Designing an antibody against a Chromobacterium sphagni GST-domain protein

The target is a GST N-terminal domain-containing protein from Chromobacterium sphagni, possibly just one domain of it: MLEIYGTVHSRTLRVLWMACELELDFVHHPLDWQRCGQDADYLALNPAGTIPALKDGDFVLAESLAINLYLAGREPRLWPQDEQRQALALQWSFWA

The starting antibody Fv, numbered sequentially along each chain: VH: QVQLQESGPGLVKPSQTLSLSCTVSGGSISSGFSLSSWIRQYPGKGLEWIGYIFRLGSTRYNPSLKSRITISQHTSENQFSLKLNSVTVADTAVYYCARAVEGDDGYFDLEIWGQGTMVTVSS VL: QSVLTQPPSASGSPGQSVTISCTGTSSDVEYIESVSWYQHHPGKAPKLIISEVSKRPSGVPDRFSGSKSGNTASLTVSGLQAEDEAEYYCSSVGSNLYEVFGGGTKLTVL

Structure prediction before any mutation:
């Protein structure tokens, strides 16, 4: 089960958008800017205290670009079927 | 300063398609992570989200209107548009366009709004 | 209808403080975590005055403040002035990326 951490009013929206475009199942944990650096449970998960973060089982990944590359590469059945959409998402990620 | 201006007919007949455009000036519709949104207000009622389109083309539509909505981008004209099919008197409202553009710190919310355009649906 | 409930009206005298609530249902607690507030004077564009529960965008006076407790977000307008008479809407975006608005509160300055 994928879990995505961070408030929608942040770079977390990039990850939520990617997950929705890839039609992935996930749980969203809306975590605000102030809490992410101070919440003990979150800091145990992501010691950097940053948003967004992704949890995939025991695997934790931060940084929205890295997360979106992980999501796109993890779903090869979606990757070959929509190369233009994936290319545009990568282009957007590099421009940001 | 980025500015938004709605345009389109002020009067539409029932069962026809409402078409509106939003022109962006002082900035580009195609730069950065951004979205473009349509919101409306029926007279004497509150704001209702219609839908939005992300810069790369994916859309989210209000489920109560979904079958009737099309939101599109027109990058060469620096515009985005709303089409609402099969209108009735219930679609009489002030229509607003709005945009959110990710800031340097990653902040993202609808900070930029048009002044609104009144659309009346009447025979 | 709306998953965010606001009182339909509020009022206060100049110089006083007024608080407007925005309450989600118990199943919609996630919406309260990321509430935005808009000020709307009829005939003008809505204006974002609070984002992310308590953040003021540039140019918004510090007499506008936001907070949350439990399943309720609150907008407080202190030092009430005549130009604060407007409609106020809370809004939020869910995990499915759908936006919702509260029903709005008409603030009257007495």
């Amino acid at each position: 089960m994928l879990e995505i951490y961070g408030t929608v009013h942040s770079r977390t929206l990039r990850v939520l958008w990617m997950a929705c475009e890839l039609e992935l199942d996930f749980v969203h944990h809306p975590l605000d800017w102030q809490r992410c650096g101070q919440d003990a449970d979150y800091l145990a998960l992501n010691p950097a205290g940053t948003i967004p973060a992704l949890k995939d089982g025991d695997f934790v990944l931060a940084e929205s670009l890295a997360i979106n590359l992980y999501l796109a590469g993890r779903e090869p059945r979606l990757w070959p079927q929509d190369e233009q959409r994936q290319a545009l998402a990568l282009q957007w990620s590099f421009w940001a | 300063q980025v500015q938004l201006q709605e345009s389109g007919p002020g009067l539409v007949k029932p069962s026809q398609t409402l078409s509106l455009s939003c022109t962006v000036s002082g900035g580009s519709i195609s730069s950065g992570f951004s979205l473009s949104s349509w919101i409306r207000q029926y007279p004497g009622k509150g704001l209702e989200w219609i839908g939005y389109i992300f810069r790369l083309g994916s859309t989210r539509y209000n489920p109560s209107l979904k079958s009737r909505i099309t939101i599109s981008q027109h990058t060469s004209e620096n515009q985005f548009s709303l089409k609402l099919n099969s209108v009735t008197v219930a679609d009489t409202a002030v229509y607003y366009c709005a945009r959110a553009v990710e800031g340097d710190d990653g902040y993202f919310d609808l900070e930029i709004w048009g002044q609104g355009t009144m659309v009346t649906v009447s025979s | 209808q709306s998953v965010l409930t606001q009182p339909p009206s509020a009022s206060g005298s100049p110089g006083q403080s007024v608080t407007i609530s925005c309450t989600g249902t118990s199943s919609d607690v996630e919406y309260i975590e990321s509430v935005s507030w808009y000020q709307h004077h009829p005939g003008k564009a809505p204006k974002l005055i609070i984002s992310e529960v308590s953040k003021r965008p540039s140019g918004v006076p510090d007499r506008f403040s936001g907070s949350k407790s439990g399943n309720t977000a609150s907008l407080t307008v202190s030092g009430l002035q005549a130009e604060d008479e407007a409609e106020y809407y809370c809004s939020s975006v869910g995990s499915n990326l759908y936006e919702v608005f509260g029903g709005g509160t008409k603030l009257t300055v007495l």

All structures and outcomes here are computer predictions, and none has been confirmed by experiment.

1. Q: Glutamate replaces heavy-chain Arg55, which rests on target Trp95, and tyrosine replaces light-chain Glu33, which meets target Pro30 and Arg35. Is predicted binding better, worse or tied? A: Tied, so the starting design remains the current lead. Glu55 rests on target Trp92. Tyr33 keeps Pro30 but forfeits the Arg35 salt bridge, a loss perhaps offset by new light-chain hydrogen bonds to target His9.

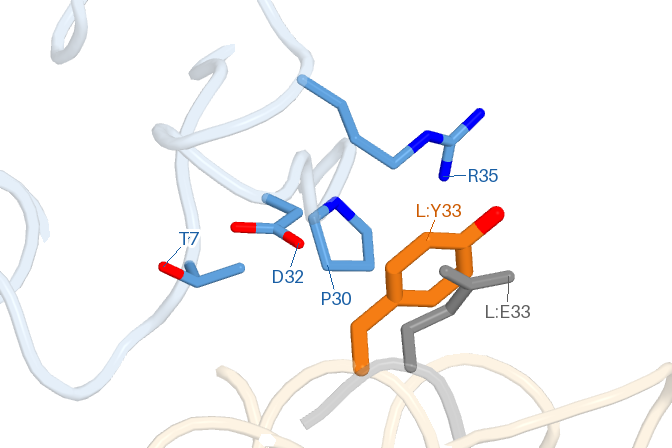
Tyrosine in place of light-chain Glu33 near target Pro30 and Arg35, with the old side chain gray, the new one orange and the target blue. Each close-up shows one of several predicted models, with close polar atoms joined by dashes; only those that persist from model to model count as bonds in the text.

2. Q: This candidate has glycine in place of heavy-chain Leu56, which lies against target Trp92, aspartate for heavy-chain Glu102, salt-bridged to target Arg14, and threonine for light-chain Ser34, which grazes target Thr7 and His9. Does modelled binding go up, down or stay flat? A: Down. No reliable binding arrangement emerges. Aspartate may be too short for the salt bridge, but the cause cannot be isolated.

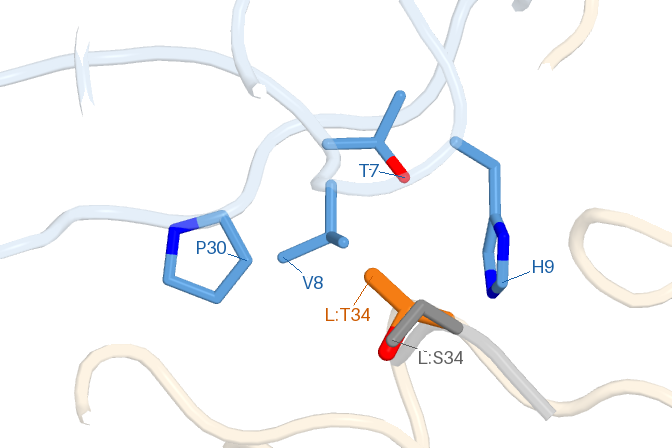
Threonine in place of light-chain Ser34, with target Thr7, Val8, His9 and Pro30.

3. Q: Would I regret ordering isoleucine in place of both light-chain Val93, which brushes target Val8, and light-chain Leu97, nestled against target Leu13, Leu16, Trp17 and Cys20? A: Not really; predicted binding is about unchanged. Ile93 still brushes Val8, while Ile97 only skims its patch, suggesting that leucine's snug fit is dispensable.

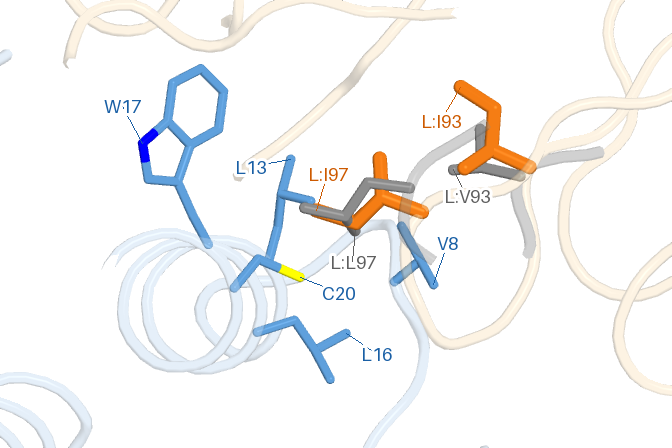
Isoleucines at light-chain 93 and 97, with target Val8, Leu13, Leu16, Trp17 and Cys20.

4. Q: Isoleucine replaces heavy-chain Leu56, the neighbor of target Trp92, and tyrosine replaces heavy-chain Asp109, which has no stable target contact. Is this expected to enhance or reduce affinity? A: It is expected to reduce it sharply. The complex cannot be modelled with confidence, so contacts offer no explanation.

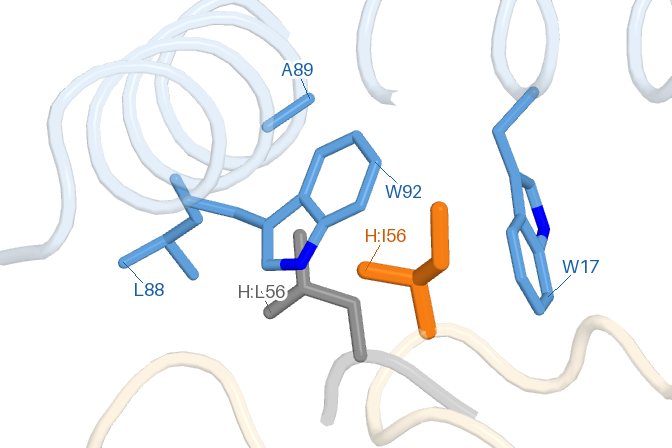
Isoleucine in place of heavy-chain Leu56, with target Trp17, Leu88, Ala89 and Trp92.

5. Q: Lysine replaces heavy-chain Leu56 beside target Trp92, histidine replaces heavy-chain Tyr107, which skims target His9, and asparagine replaces light-chain Ser51, which makes no lasting contact. How does this rank against the current lead? A: Level in predicted binding. Lys56 lets go of Trp92, suggesting that contact is optional. His107 grazes target His9 and Trp33, Asn51 stays unengaged, and heavy-chain Phe108 gains a backbone hydrogen bond to His9.

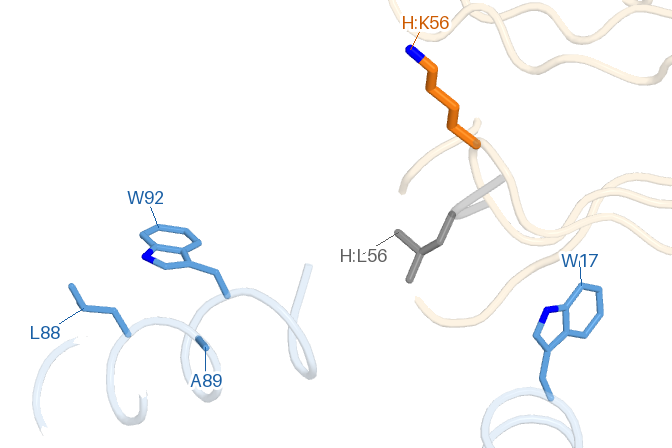
Lysine in place of heavy-chain Leu56, with target Trp17, Leu88, Ala89 and Trp92.

6. Q: Take tryptophan in place of the unengaged heavy-chain Tyr52, glycine for heavy-chain Leu56 beside target Trp92, and serine for light-chain Glu52, which grazes target His9. Better, worse or a tie? A: Better, by prediction, and this becomes the current lead. Neither Trp52 nor Gly56 holds a stable contact, but Ser52 hydrogen-bonds to target Thr7 and sits against His9. The backbone of heavy-chain Gly106 and Phe108 also bonds to target Arg11 and His9, respectively. A small, neutral serine may let this loop approach more closely, though the credit is shared.

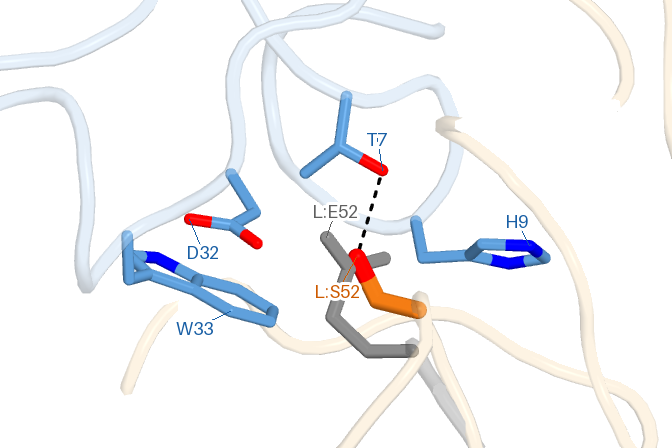
Serine in place of light-chain Glu52, with target Thr7, His9, Asp32 and Trp33.

7. Q: Phenylalanine replaces heavy-chain Tyr107, lightly touching target His9 and Trp33, and leucine replaces light-chain Glu30, resting on target Pro30. Up, down or flat? A: Predicted binding stays flat. Phe107 keeps those light contacts and Leu30 leaves Pro30. Light-chain Lys68 no longer sits near the like-charged target Arg35, which may compensate.

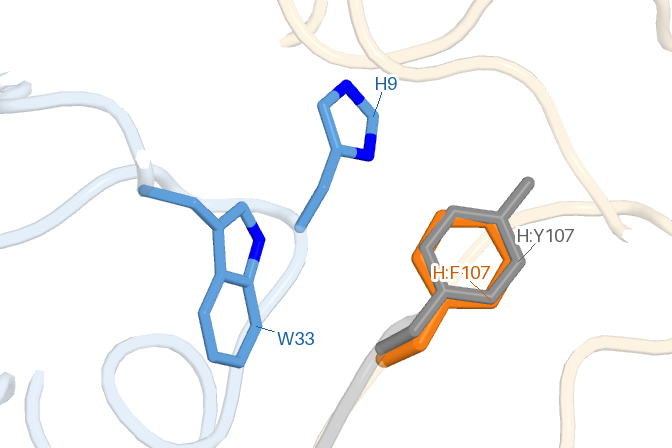
Phenylalanine in place of heavy-chain Tyr107, with target His9 and Trp33.

8. Q: Heavy-chain Phe33 covers target Leu13 and Arg14, while heavy-chain Phe108 lies against target His9 and Leu13, its backbone bonded to His9. Would I regret valine in place of Phe33 plus arginine in place of Phe108? A: Probably; predicted binding worsens. Val33 only brushes target Arg14 and Ala96, Arg108 disengages, and heavy-chain Glu102 loses its salt bridge to target Arg11. Leu13 loses its aromatic cover, and arginine likely suits this greasy, positively charged helix poorly.

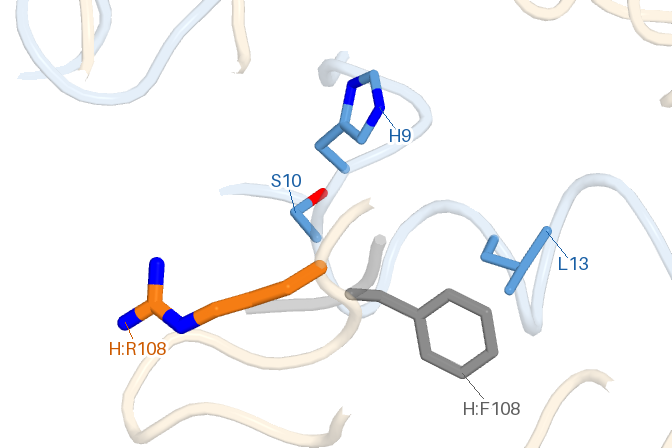
Arginine in place of heavy-chain Phe108, with target His9, Ser10 and Leu13.

9. Q: Aspartate replaces light-chain Glu30, against target Pro30, and phenylalanine replaces light-chain Leu97, against target Leu13, Leu16, Trp17 and Cys20. Is this affinity-enhancing or affinity-reducing? A: Expected to be reducing. Asp30 scarcely reaches Pro30. Phe97 keeps leucine's partners, but heavy-chain Phe54, Arg55 and Ser58 lose contacts with target Leu13, Trp95 and Trp17, respectively. The larger ring may nudge the heavy chain aside.

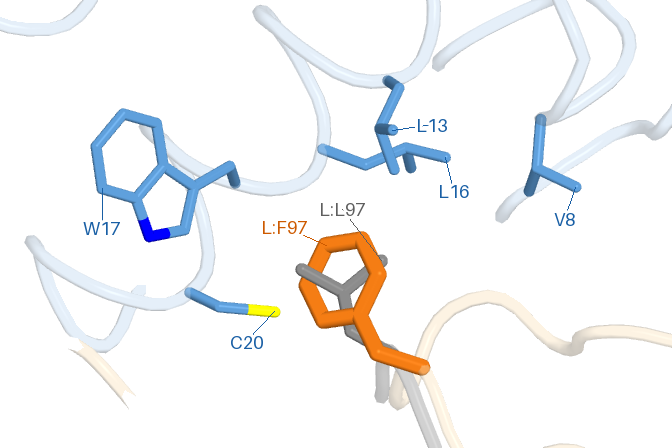
Phenylalanine in place of light-chain Leu97, with target Val8, Leu13, Leu16, Trp17 and Cys20.

10. Q: Heavy-chain Gly32 grazes target Trp95, and heavy-chain Arg55 leans on it. Where does threonine in place of Gly32, with lysine in place of Arg55, rank? A: Level with the current lead in predicted binding. Thr32 makes no stable contact, while Lys55 leans on Trp95 and hydrogen-bonds to its backbone. Gains at target Trp17 may balance polar contacts lost at target Arg11 and Arg14.

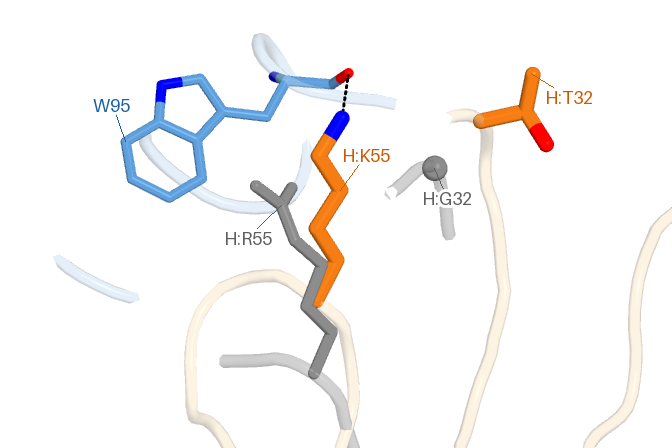
Threonine at heavy-chain 32 and lysine at heavy-chain 55, with target Trp95.

11. Q: Arginine replaces light-chain Ser36, hydrogen-bonded to target His9, and isoleucine replaces light-chain Leu97 on the target's Leu13, Leu16, Trp17 and Cys20. Better, worse or tied? A: Predicted to be worse. Arg36 keeps the bond and presses against His9, while Ile97 drops Cys20. Heavy-chain Asp109 comes off His9, and heavy-chain Arg60 loses its salt bridge to target Glu21. Since Ile97 was tolerated in candidate 3, crowding by arginine is the likelier cause.

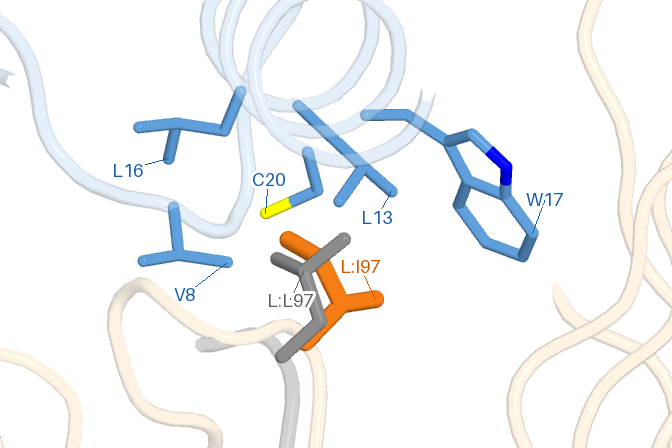
Isoleucine in place of light-chain Leu97, with target Val8, Leu13, Leu16, Trp17 and Cys20.

12. Q: In the heavy chain, leucine replaces Gly32, near target Trp95, phenylalanine replaces Tyr107, near target His9 and Trp33, and leucine replaces Phe108, which grips target His9 and Leu13. Which way does modelled binding move? A: Down. Leu32 only grazes Trp95, Phe107 moves onto Leu13, and Leu108 meets target Val8 and Leu13 without the His9 hydrogen bonds. Phe107 was tolerated earlier, so the inference is that Phe108's ring helps position the loop's backbone.

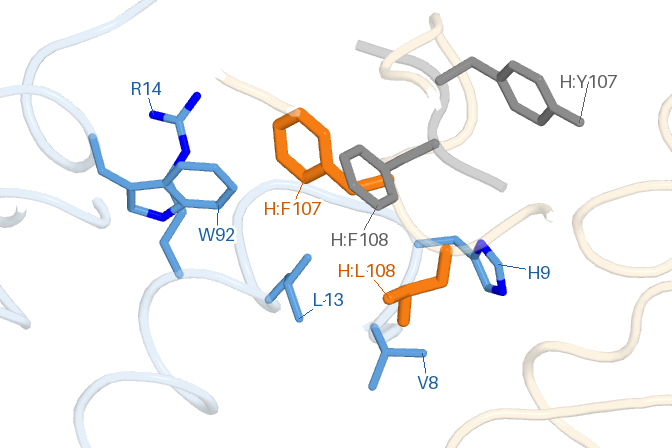
Heavy-chain Phe107 and Leu108 with target Val8, His9, Leu13, Arg14 and Trp92, the old binder overlaid on the new pose.

13. Q: Would I regret leucine in place of heavy-chain Phe54, against target Leu13 and Trp17, with valine in place of light-chain Leu97, against those two plus target Leu16 and Cys20? A: No, predicted binding improves, making this the current lead. Leu54 gives up Leu13 and Val97 gives up Cys20, but heavy-chain Trp52 and Arg60 settle onto Trp17, and heavy-chain Phe33 reaches target Arg11. Smaller hydrophobic side chains may let their neighbors close in, although neither change is tested alone.

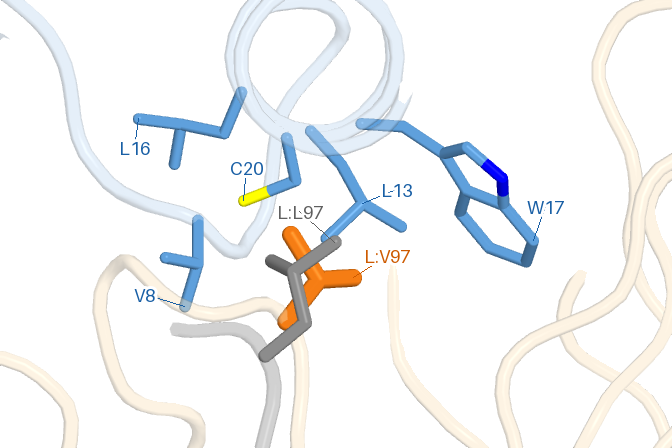
Valine in place of light-chain Leu97, with target Val8, Leu13, Leu16, Trp17 and Cys20.

14. Q: Methionine replaces heavy-chain Arg60, which lies on target Trp17 and pairs with target Glu21. Asparagine replaces heavy-chain Gly106, backbone-bonded to target Trp33, and glutamate replaces light-chain Ser52, which touches target His9 and bonds to target Asp32. Enhancing or reducing? A: Expected to be strongly reducing. The antibody shifts, and Met60 meets Trp17, Cys20 and Glu21 on the target without a salt bridge. Asn106 and Glu52 merely graze His9. Lost polar anchors probably matter, and Asp32 may repel the glutamate.

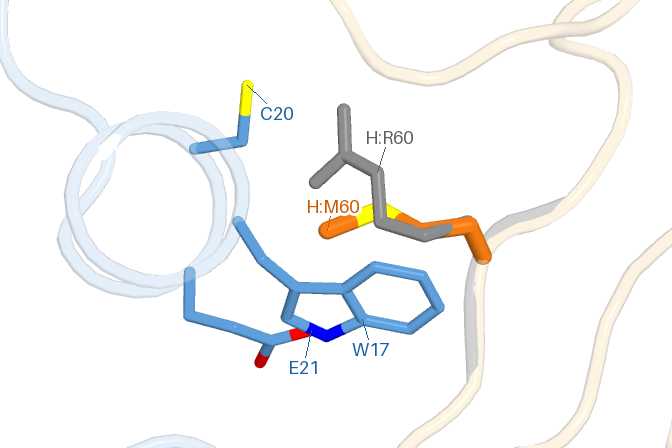
Methionine in place of heavy-chain Arg60, with target Trp17, Cys20 and Glu21, the old binder overlaid on the new pose.

15. Q: In the heavy chain, tryptophan replaces Leu35, which skims target Leu13 and Trp17, valine replaces Trp52, which lies against Trp17, and glutamate replaces Ile53, which brushes it. How does this rank? A: Far below the current lead in predicted binding. Trp35 reaches Leu13, but Val52 and Glu53 make no stable contact, and heavy-chain hydrogen bonds to target Asp32 and Trp33 disappear. Stripping hydrophobic cover from Trp17 is a plausible cause.

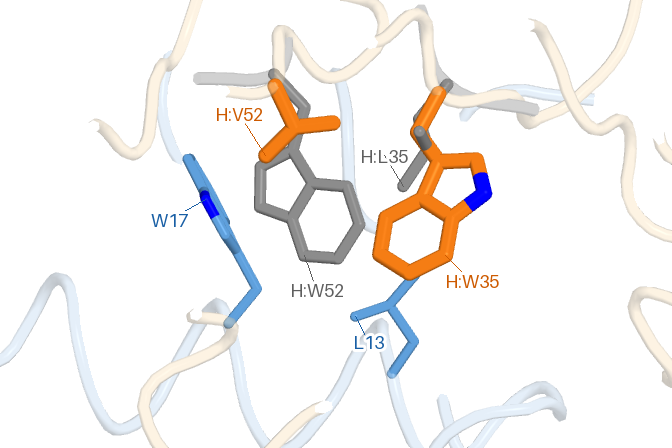
Tryptophan at heavy-chain 35 and valine at heavy-chain 52, with target Leu13 and Trp17.

The best design is candidate 13, carrying heavy-chain Trp52, Leu54 and Gly56 with light-chain Ser52 and Val97. It is predicted to bind far better than the start, with moderate confidence in its interface.

Its sequence: VH: QVQLQESGPGLVKPSQTLSLSCTVSGGSISSGFSLSSWIRQYPGKGLEWIGWILRGGSTRYNPSLKSRITISQHTSENQFSLKLNSVTVADTAVYYCARAVEGDDGYFDLEIWGQGTMVTVSS VL: QSVLTQPPSASGSPGQSVTISCTGTSSDVEYIESVSWYQHHPGKAPKLIISSVSKRPSGVPDRFSGSKSGNTASLTVSGLQAEDEAEYYCSSVGSNVYEVFGGGTKLTVL

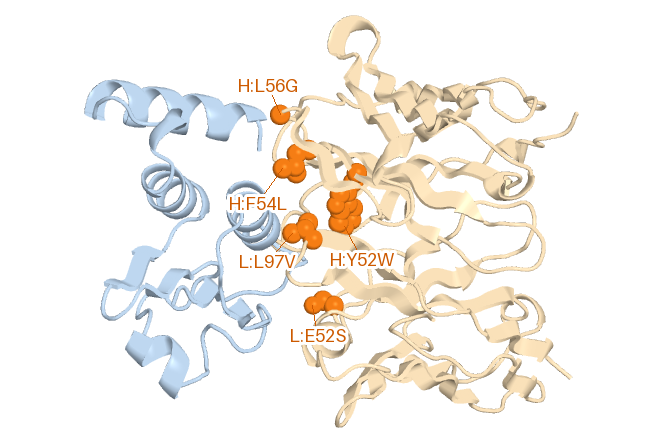
The final complex, with the target pale blue, the antibody pale orange and changed side chains as orange spheres.

The predictions favor fitted hydrophobic cover for the target's Leu13, Leu16 and Trp17, drawing on aromatic heavy-chain Phe33, Trp52 and Phe108 and the smaller heavy-chain Leu54 and light-chain Val97. They favor complementary charges alongside, with heavy-chain Arg60 facing target Glu21 and heavy-chain Glu102 facing target Arg11.

Around target His9, Asp32 and Trp33, they favor hydrogen bonds from heavy-chain residues 106 to 109 and small polar side chains at light-chain 36 and 52. Heavy-chain 55 and light-chain 30 and 33 appear more forgiving. Although the changes always come in groups, the predictions argue against bulk at light-chain 36 or 97, glutamate at light-chain 52, removing the charge of heavy-chain Arg60, or giving up the rings that cover target Leu13 and Trp17 from heavy-chain 33, 52 and 108.